The binder covers a mostly helical surface of mitochondrial oligoribonuclease, where glutamines, arginines and a tyrosine lie beside a proline-bearing loop.

Target sequence: MAKDMGQRMVWVDLEMTGLDIEKDEIIEMACLITDSNLDILAEGPNLIIKQPDELLDGMSDWCKEHHGKSGLTQAVRESRITLQQAEYEFLSFIRQHTPPGVCPLAGNSVHADKKFLDKYMPRFMRHLHYRIIDVSTVKELCRRWHPVEYRLAPKKAASHRALDDIRESIKELQFYRESIFKTKTD

Starting minibinder, 91 residues: NKEADKELKKMIEAGRNYAKIMKKLLKEDPEMALKALKDWYEDAREFFEMVKKRNPSKESIRKAEKFLREQEKLIREFERDVRRWRRRRGR

Backbone model:
Amino acid sequence: MAKDMGQRMVWVDLEMTGLDIEKDEIIEMACLITDSNLDILAEGPNLIIKQPDELLDGMSDWCKEHHGKSGLTQAVRESRITLQQAEYEFLSFIRQHTPPGVCPLAGNSVHADKKFLDKYMPRFMRHLHYRIIDVSTVKELCRRWHPVEYRLAPKKAASHRALDDIRESIKELQFYRESIFKTKTD
Amino acid sequence: NKEADKELKKMIEAGRNYAKIMKKLLKEDPEMALKALKDWYEDAREFFEMVKKRNPSKESIRKAEKFLREQEKLIREFERDVRRWRRRRGR
């Protein structure tokens, strides 16, 4: 492993059938790796995970409209990728780029993603450190402590690709680092 | 089942790539390399058992079993290397 591989971040973005951990399931996942400077080191899989038609048909009206407009619902019906296969592929990817047990999960509102990953992809999560890097936490602190900078933060574009959503979250975090964090002293 | 056959092929390919990475890591951090390869093996074994329930071909099962036995052998080799490394450190 190259030096400082333990400083890498494992970025994810998930789509679910809803937010209820007791009944909802993962339908899409994307992943990529950055170093500690937020430079992208590797782009991982973007997989659409097969779920039963009954689960998709039972989603809320909001989820049906949202995932219907993006084409995700139909892609899930047509997918041949099981959850177990998806977990193995994502785990294989992060193993190639991170040492076990030390790198955090990163994302936007990633505590929600983590809840689902803990339930449905526990082997993937076992490879990660228990701490998270959640851009939404920094965003909320910026809103409270640096409201001028908060208003200047980049706006998210509408995107139909999960990897692009991750890239936008990284850009947002880069903005906060440059705008409200103290510059390192050599 | 062709989907199950593909899943086993992907398992083997990913495992070969990981073994190469862990052989390099063994030189730099032997205890982490051993732990990582063992962790991978346990997950691969569980994945293999789940995929077997979906009736892959006998050939795919045989190839996956042979591959996993090769990984067990590699783990034992790593264990010997780690023991040698510990003895040199302990002197």
């Amino acid at each position: 492993m190259a030096k400082d591989m333990g400083q890498r971040m494992v970025w994810v973005d998930l789509e679910m059938t809803g937010l209820d951990i007791e009944k909802d399931e993962i339908i899409e996942m994307a992943c990529l790796i950055t170093d500690s400077n937020l430079d992208i080191l590797a782009e991982g899989p973007n997989l659409i995970i097969k779920q039963p038609d009954e689960l998709l048909d039972g989603m809320s009206d909001w989820c049906k409209e949202h995932h219907g407009k993006s084409g995700l619902t139909q892609a899930v019906r047509e997918s041949r990728i099981t959850l177990q296969q998806a977990e193995y592929e994502f785990l294989s990817f992060i193993r190639q780029h991170t040492p076990p047990g030390v790198c955090p999960l990163a994302g936007n509102s990633v505590h929600a993603d983590k809840k689902f990953l803990d339930k449905y992809m526990p082997r993937f999560m076992r490879h990660l450190h228990y701490r998270i890097i959640d851009v939404s936490t920094v965003k909320e602190l910026c809103r409270r402590w640096h409201p001028v900078e908060y208003r200047l933060a980049p706006k998210k574009a509408a995107s139909h690709r999960a990897l692009d959503d991750i890239r936008e979250s990284i850009k947002e975090l880069q903005f906060y680092r440059e705008s409200i964090f103290k510059t390192k002293t050599d | 089942n062709k989907e199950a056959d593909k899943e086993l092929k992907k398992m083997i390919e990913a495992g070969r790539n990981y073994a190469k990475i862990m052989k390099k890591l063994l030189k730099e951090d032997p205890e982490m390399a051993l732990k990582a390869l063992k962790d991978w093996y346990e997950d691969a074994r569980e994945f293999f058992e789940m995929v077997k329930k979906r009736n892959p071909s006998k050939e795919s099962i045989r190839k996956a079993e042979k591959f996993l036995r090769e990984q067990e052998k590699l783990i034992r080799e790593f264990e010997r290397d780690v023991r040698r490394w510990r003895r040199r450190r302990g002197r």

All structures and outcomes here come from computation, not from laboratory measurement. The binder meets the target with helices 1 and 2, and each candidate is compared with the baseline, the best design up to that point.

## Position 10

What does K10H do in binder helix 1? It underperforms in silico. The lysine has no stable contact with the target, and the histidine candidate cannot be placed reliably, so contacts do not explain the loss.

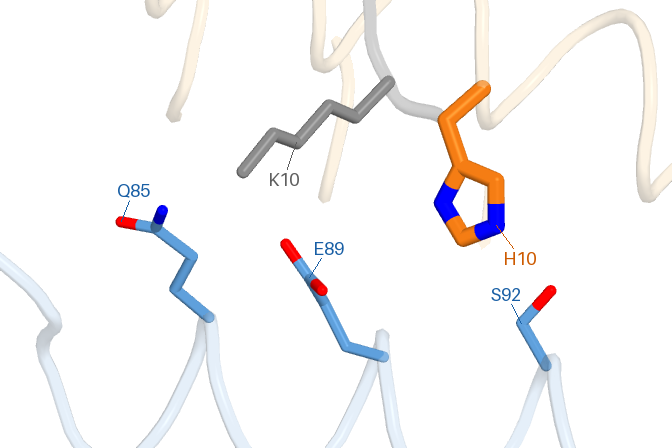
K10H, with the old side chain in gray, the new one in orange, and target Q85, E89 and S92 in blue. In every panel, a dashed line is a polar contact in that particular model; the text counts only contacts that most of the models share.

## Positions 11 and 18

How do M11K and Y18F fare together in helix 1? The candidate comes out far behind in the prediction. In the baseline, M11 rests against target Y88 and Y18 against target R95; afterward, the binder's placement is uncertain. Putting a charge at a nonpolar contact may be costly, as may removing the tyrosine hydroxyl.

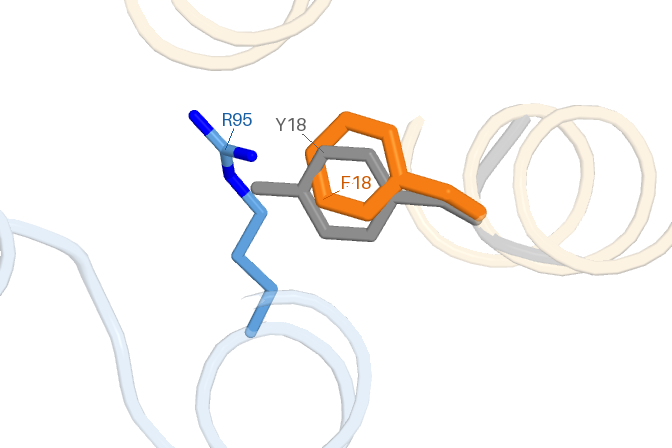
Y18F near target R95, with the candidate laid onto the baseline's pose.

## Position 39

Does D39E, a longer acid in helix 2, matter? The candidate outperforms in silico and becomes the baseline. The aspartate grazes target R95, while the glutamate lightly reaches both target R95 and R126. Extra length plausibly brings its negative charge nearer these arginines. Binder N17 also gains a hydrogen bond to target Q96.

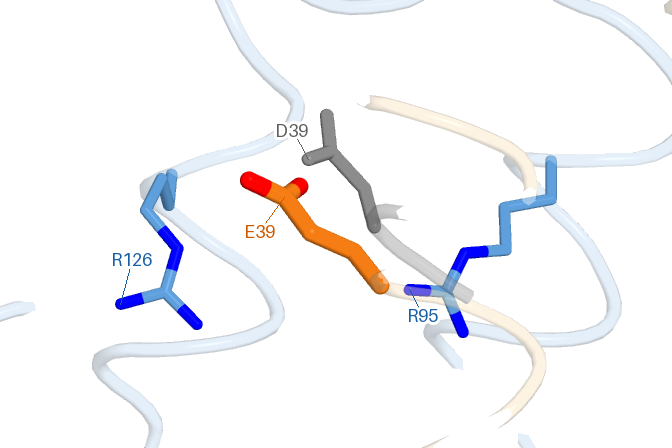
D39E beside target R95 and R126.

## Positions 7 and 32

What follows from E7L in helix 1 with M32K in helix 2? This candidate is more likely to bind, by the model, and both substitutions carry forward. Binder E7 hydrogen-bonds to target Q85 but sits near the like charge of target E89; leucine only brushes both, presumably easing repulsion. At binder position 32, packing against target P100 gives way to a hydrogen bond to its backbone.

Elsewhere, binder A14 and I21 gain packing with target Q96 and M5 respectively, and binder R54 hydrogen-bonds to target Q85. Neither substitution can claim the gain alone.

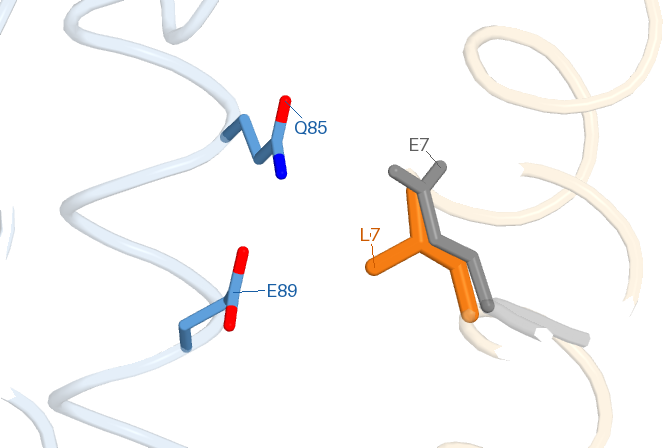
E7L beside target Q85 and E89.

## Positions 50 and 58

What about M50E in helix 2 with K58P in helix 3? The pair falls behind in the prediction. Binder M50 lies against target Q84 and Q85, whereas glutamate keeps only the first. Position 58 makes no lasting contact in either form, though proline could disturb the binder's own helix.

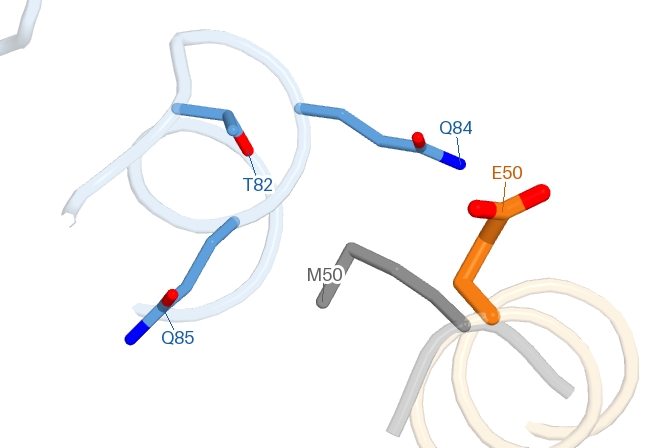
M50E with target T82, Q84 and Q85.

## Position 25

How does helix 1 take L25R? By the model, binding becomes less likely. Leucine sits against target P100, while arginine shifts to target P99. Binder A14, N17 and I21 also lose packing contacts, suggesting that the long, charged side chain unsettles the helix's fit.

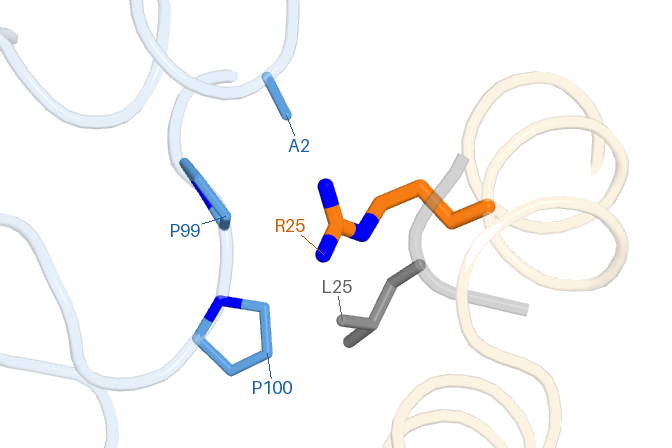
L25R near target A2, P99 and P100.

## Positions 43 and 50

What happens with two conservative substitutions in helix 2, D43E and M50L? They underperform in silico. Binder E43 retains the salt bridges to target R95 and R123 but loses aspartate's packing against target Y88. Binder L50 gives up target Q85, and binder E46 loses its hydrogen bond to target Q84. Shape appears to matter even when chemical character is preserved.

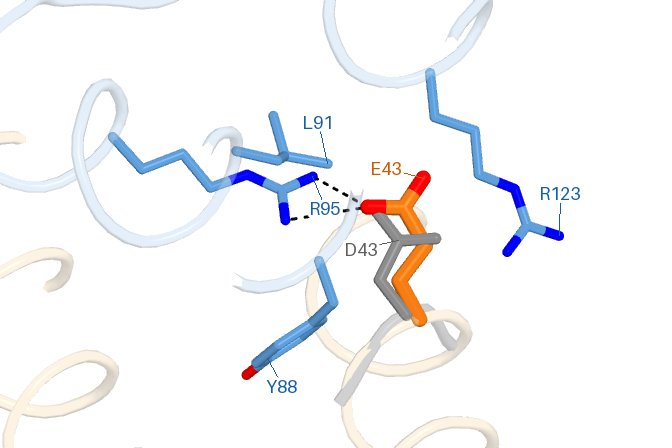
D43E among target Y88, L91, R95 and R123.

## Positions 14 and 32

Where does A14V in helix 1, paired with K32I in helix 2, land? It comes out behind in the prediction. Valine still meets target Q96, but isoleucine only skims target P100, and its side chain cannot supply lysine's hydrogen bond. Binder N17, I21 and D43 lose packing too, and either substitution could be responsible.

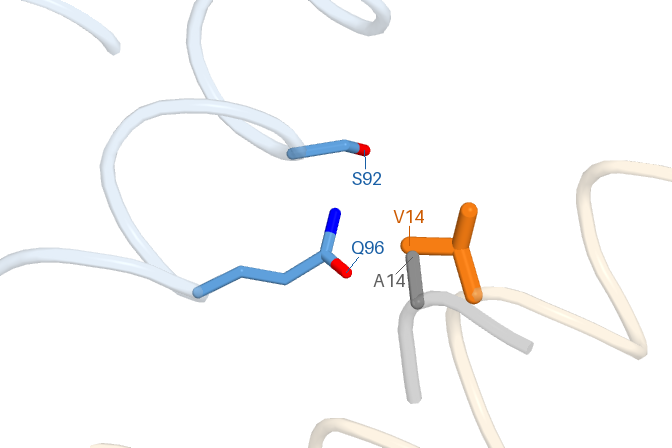
A14V beside target S92 and Q96.

## Positions 14 and 32 again

What if the pair is A14Y and K32L? The prediction is about level, and the baseline stays. Packing at binder position 14 moves from target Q96 to S92, while leucine rests against target P100 without the hydrogen bond. Binder N17 and I21 lose contacts, perhaps offset by a salt bridge from binder E3 to target R80 and packing of binder M11 against target Y88.

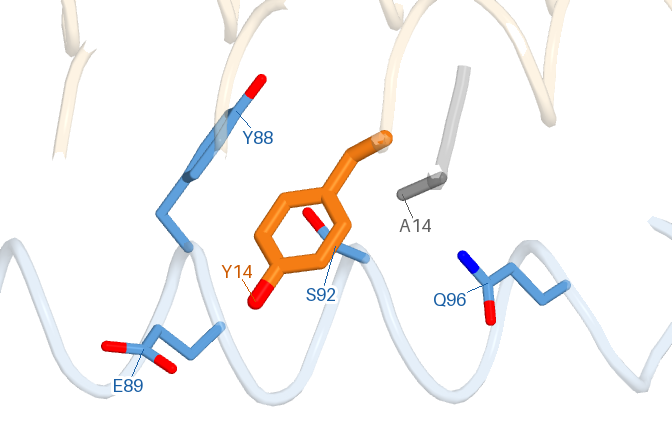
A14Y with target Y88, E89, S92 and Q96.

## Positions 13 and 40

How do E13I in helix 1 and W40D in helix 2 perform? They come out ahead in the prediction, and both enter the baseline. Isoleucine grazes target Q96, where glutamate has no steady contact. Aspartate keeps tryptophan's packing against target R95 and adds a salt bridge, a natural match for arginine's positive charge. Binder M11 and Y18 also gain packing with target Y88 and H127 respectively.

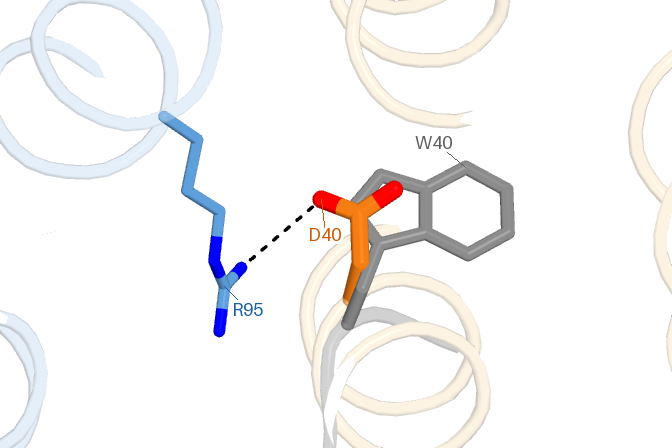
W40D beside target R95.

## Positions 13 and 24

Does the reversal I13E, joined by K24E in helix 1, change anything? The candidate roughly ties in silico, so the baseline keeps I13 and K24. Either residue at position 13 just brushes target Q96, and binder E24 adds only a faint touch on target M1. This suggests that W40D supplies most of the preceding gain, although K24E clouds the comparison.

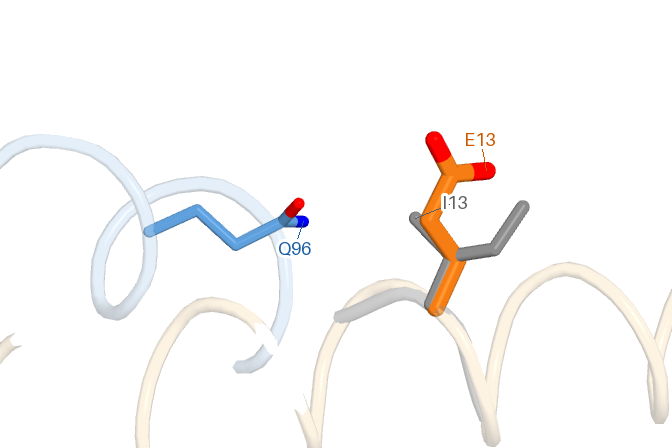
I13E beside target Q96.

## Positions 39 and 46

What comes of removing two helix 2 acids with E39M and E46A? The candidate is less likely to bind, by the model. Methionine makes fuller contact with target R126, but alanine forfeits a hydrogen bond to target Q84 and a salt bridge to target R123. Binder Y18, M22 and A36 lose packing, while binder R54 gains a hydrogen bond to the backbone of target R80. Poorer charge pairing is a plausible cause.

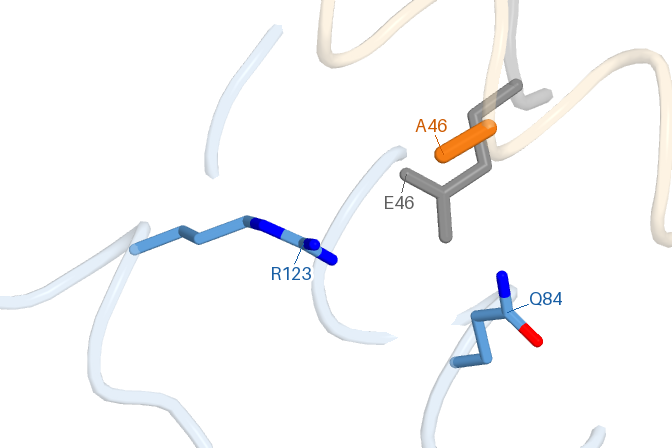
E46A with target Q84 and R123.

## Positions 14 and 39

How does A14Q in helix 1 combine with E39T in helix 2? The combination underperforms in silico. Binder Q14 adds hydrogen bonds with target S92 and Q96, the latter involving backbone. However, threonine lacks glutamate's charge and its reach to target R126, and binder N17, Y18 and M22 lose packing. These losses seem to outweigh the new bonds.

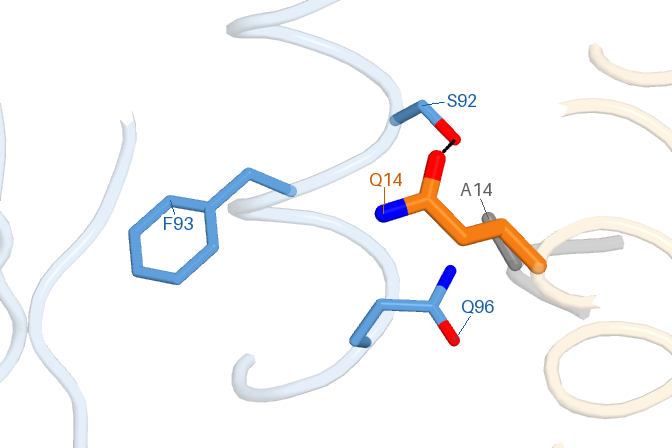
A14Q near target S92, F93 and Q96.

## Position 54

What is the effect of R54T in helix 2? Predicted binding is essentially unchanged, and the baseline retains arginine. Threonine drops the hydrogen bond to target Q85 and finds no stable replacement, implying that this bond contributes little.

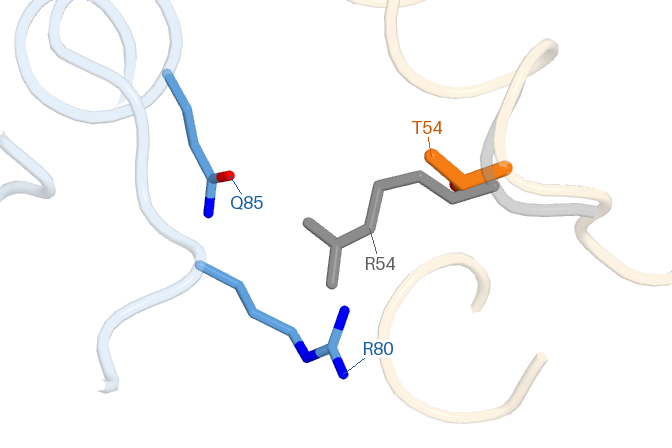
R54T with target R80 and Q85.

## Positions 14 and 50

Where do A14V in helix 1 and M50I in helix 2 leave the design? Far behind in the prediction. Valine touches target S92 as well as Q96, while isoleucine keeps target Q84 but loses Q85. Binder Y18 and M22 lose packing, and binder E46 its hydrogen bond. Both new side chains branch close to the backbone, which may suit these helices poorly.

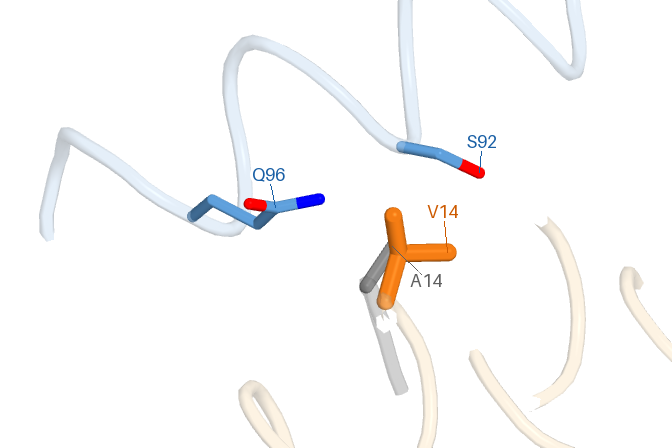
A14V next to target S92 and Q96.

## What this target wants

The best design carries E7L, E13I, M32K, D39E and W40D. It is far more likely to bind than the start, by the model, and its interface is confidently predicted.

Final sequence: NKEADKLLKKMIIAGRNYAKIMKKLLKEDPEKALKALKEDYEDAREFFEMVKKRNPSKESIRKAEKFLREQEKLIREFERDVRRWRRRRGR

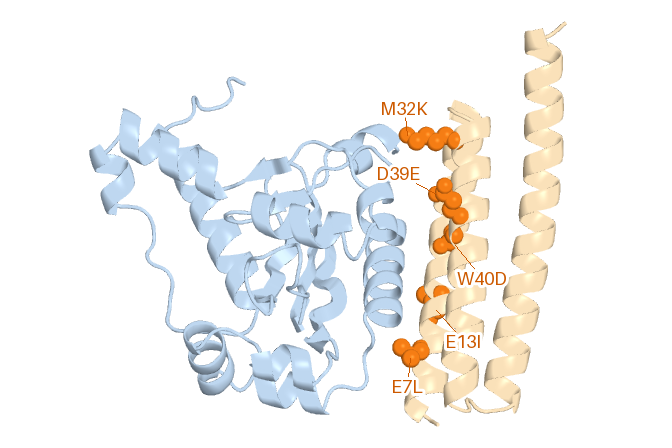
The whole final complex, with the target pale blue, the binder pale orange, and side chains that differ from the start as orange spheres.

The predictions favor acids on helix 2 facing the target's arginines. Binder D40 pairs with target R95, binder D43 with target R95 and R123, and binder E46 with target R123. Nearby, binder position 39 does better with glutamate than aspartate.

Around these charges, they favor close packing, largely by nonpolar and aromatic side chains. Binder M11 and F47 cover target Y88, binder Y18 meets target R95 and H127, and the flexible binder M50 spans target Q84 and Q85. Binder M22, L25 and A36 surround target P100, whose backbone accepts a hydrogen bond from binder K32. Binder A14, I21 and the hydrogen-bonding N17 hold target Q96.

The predictions disfavor arginine at binder position 25. Paired substitutions also argue, less directly, against an acid near target E89, lysine at binder position 11, valine at 14, replacing M50, or removing the acids that face the arginines. Size alone does not appear to be the issue at position 14, since a candidate with tyrosine there holds level.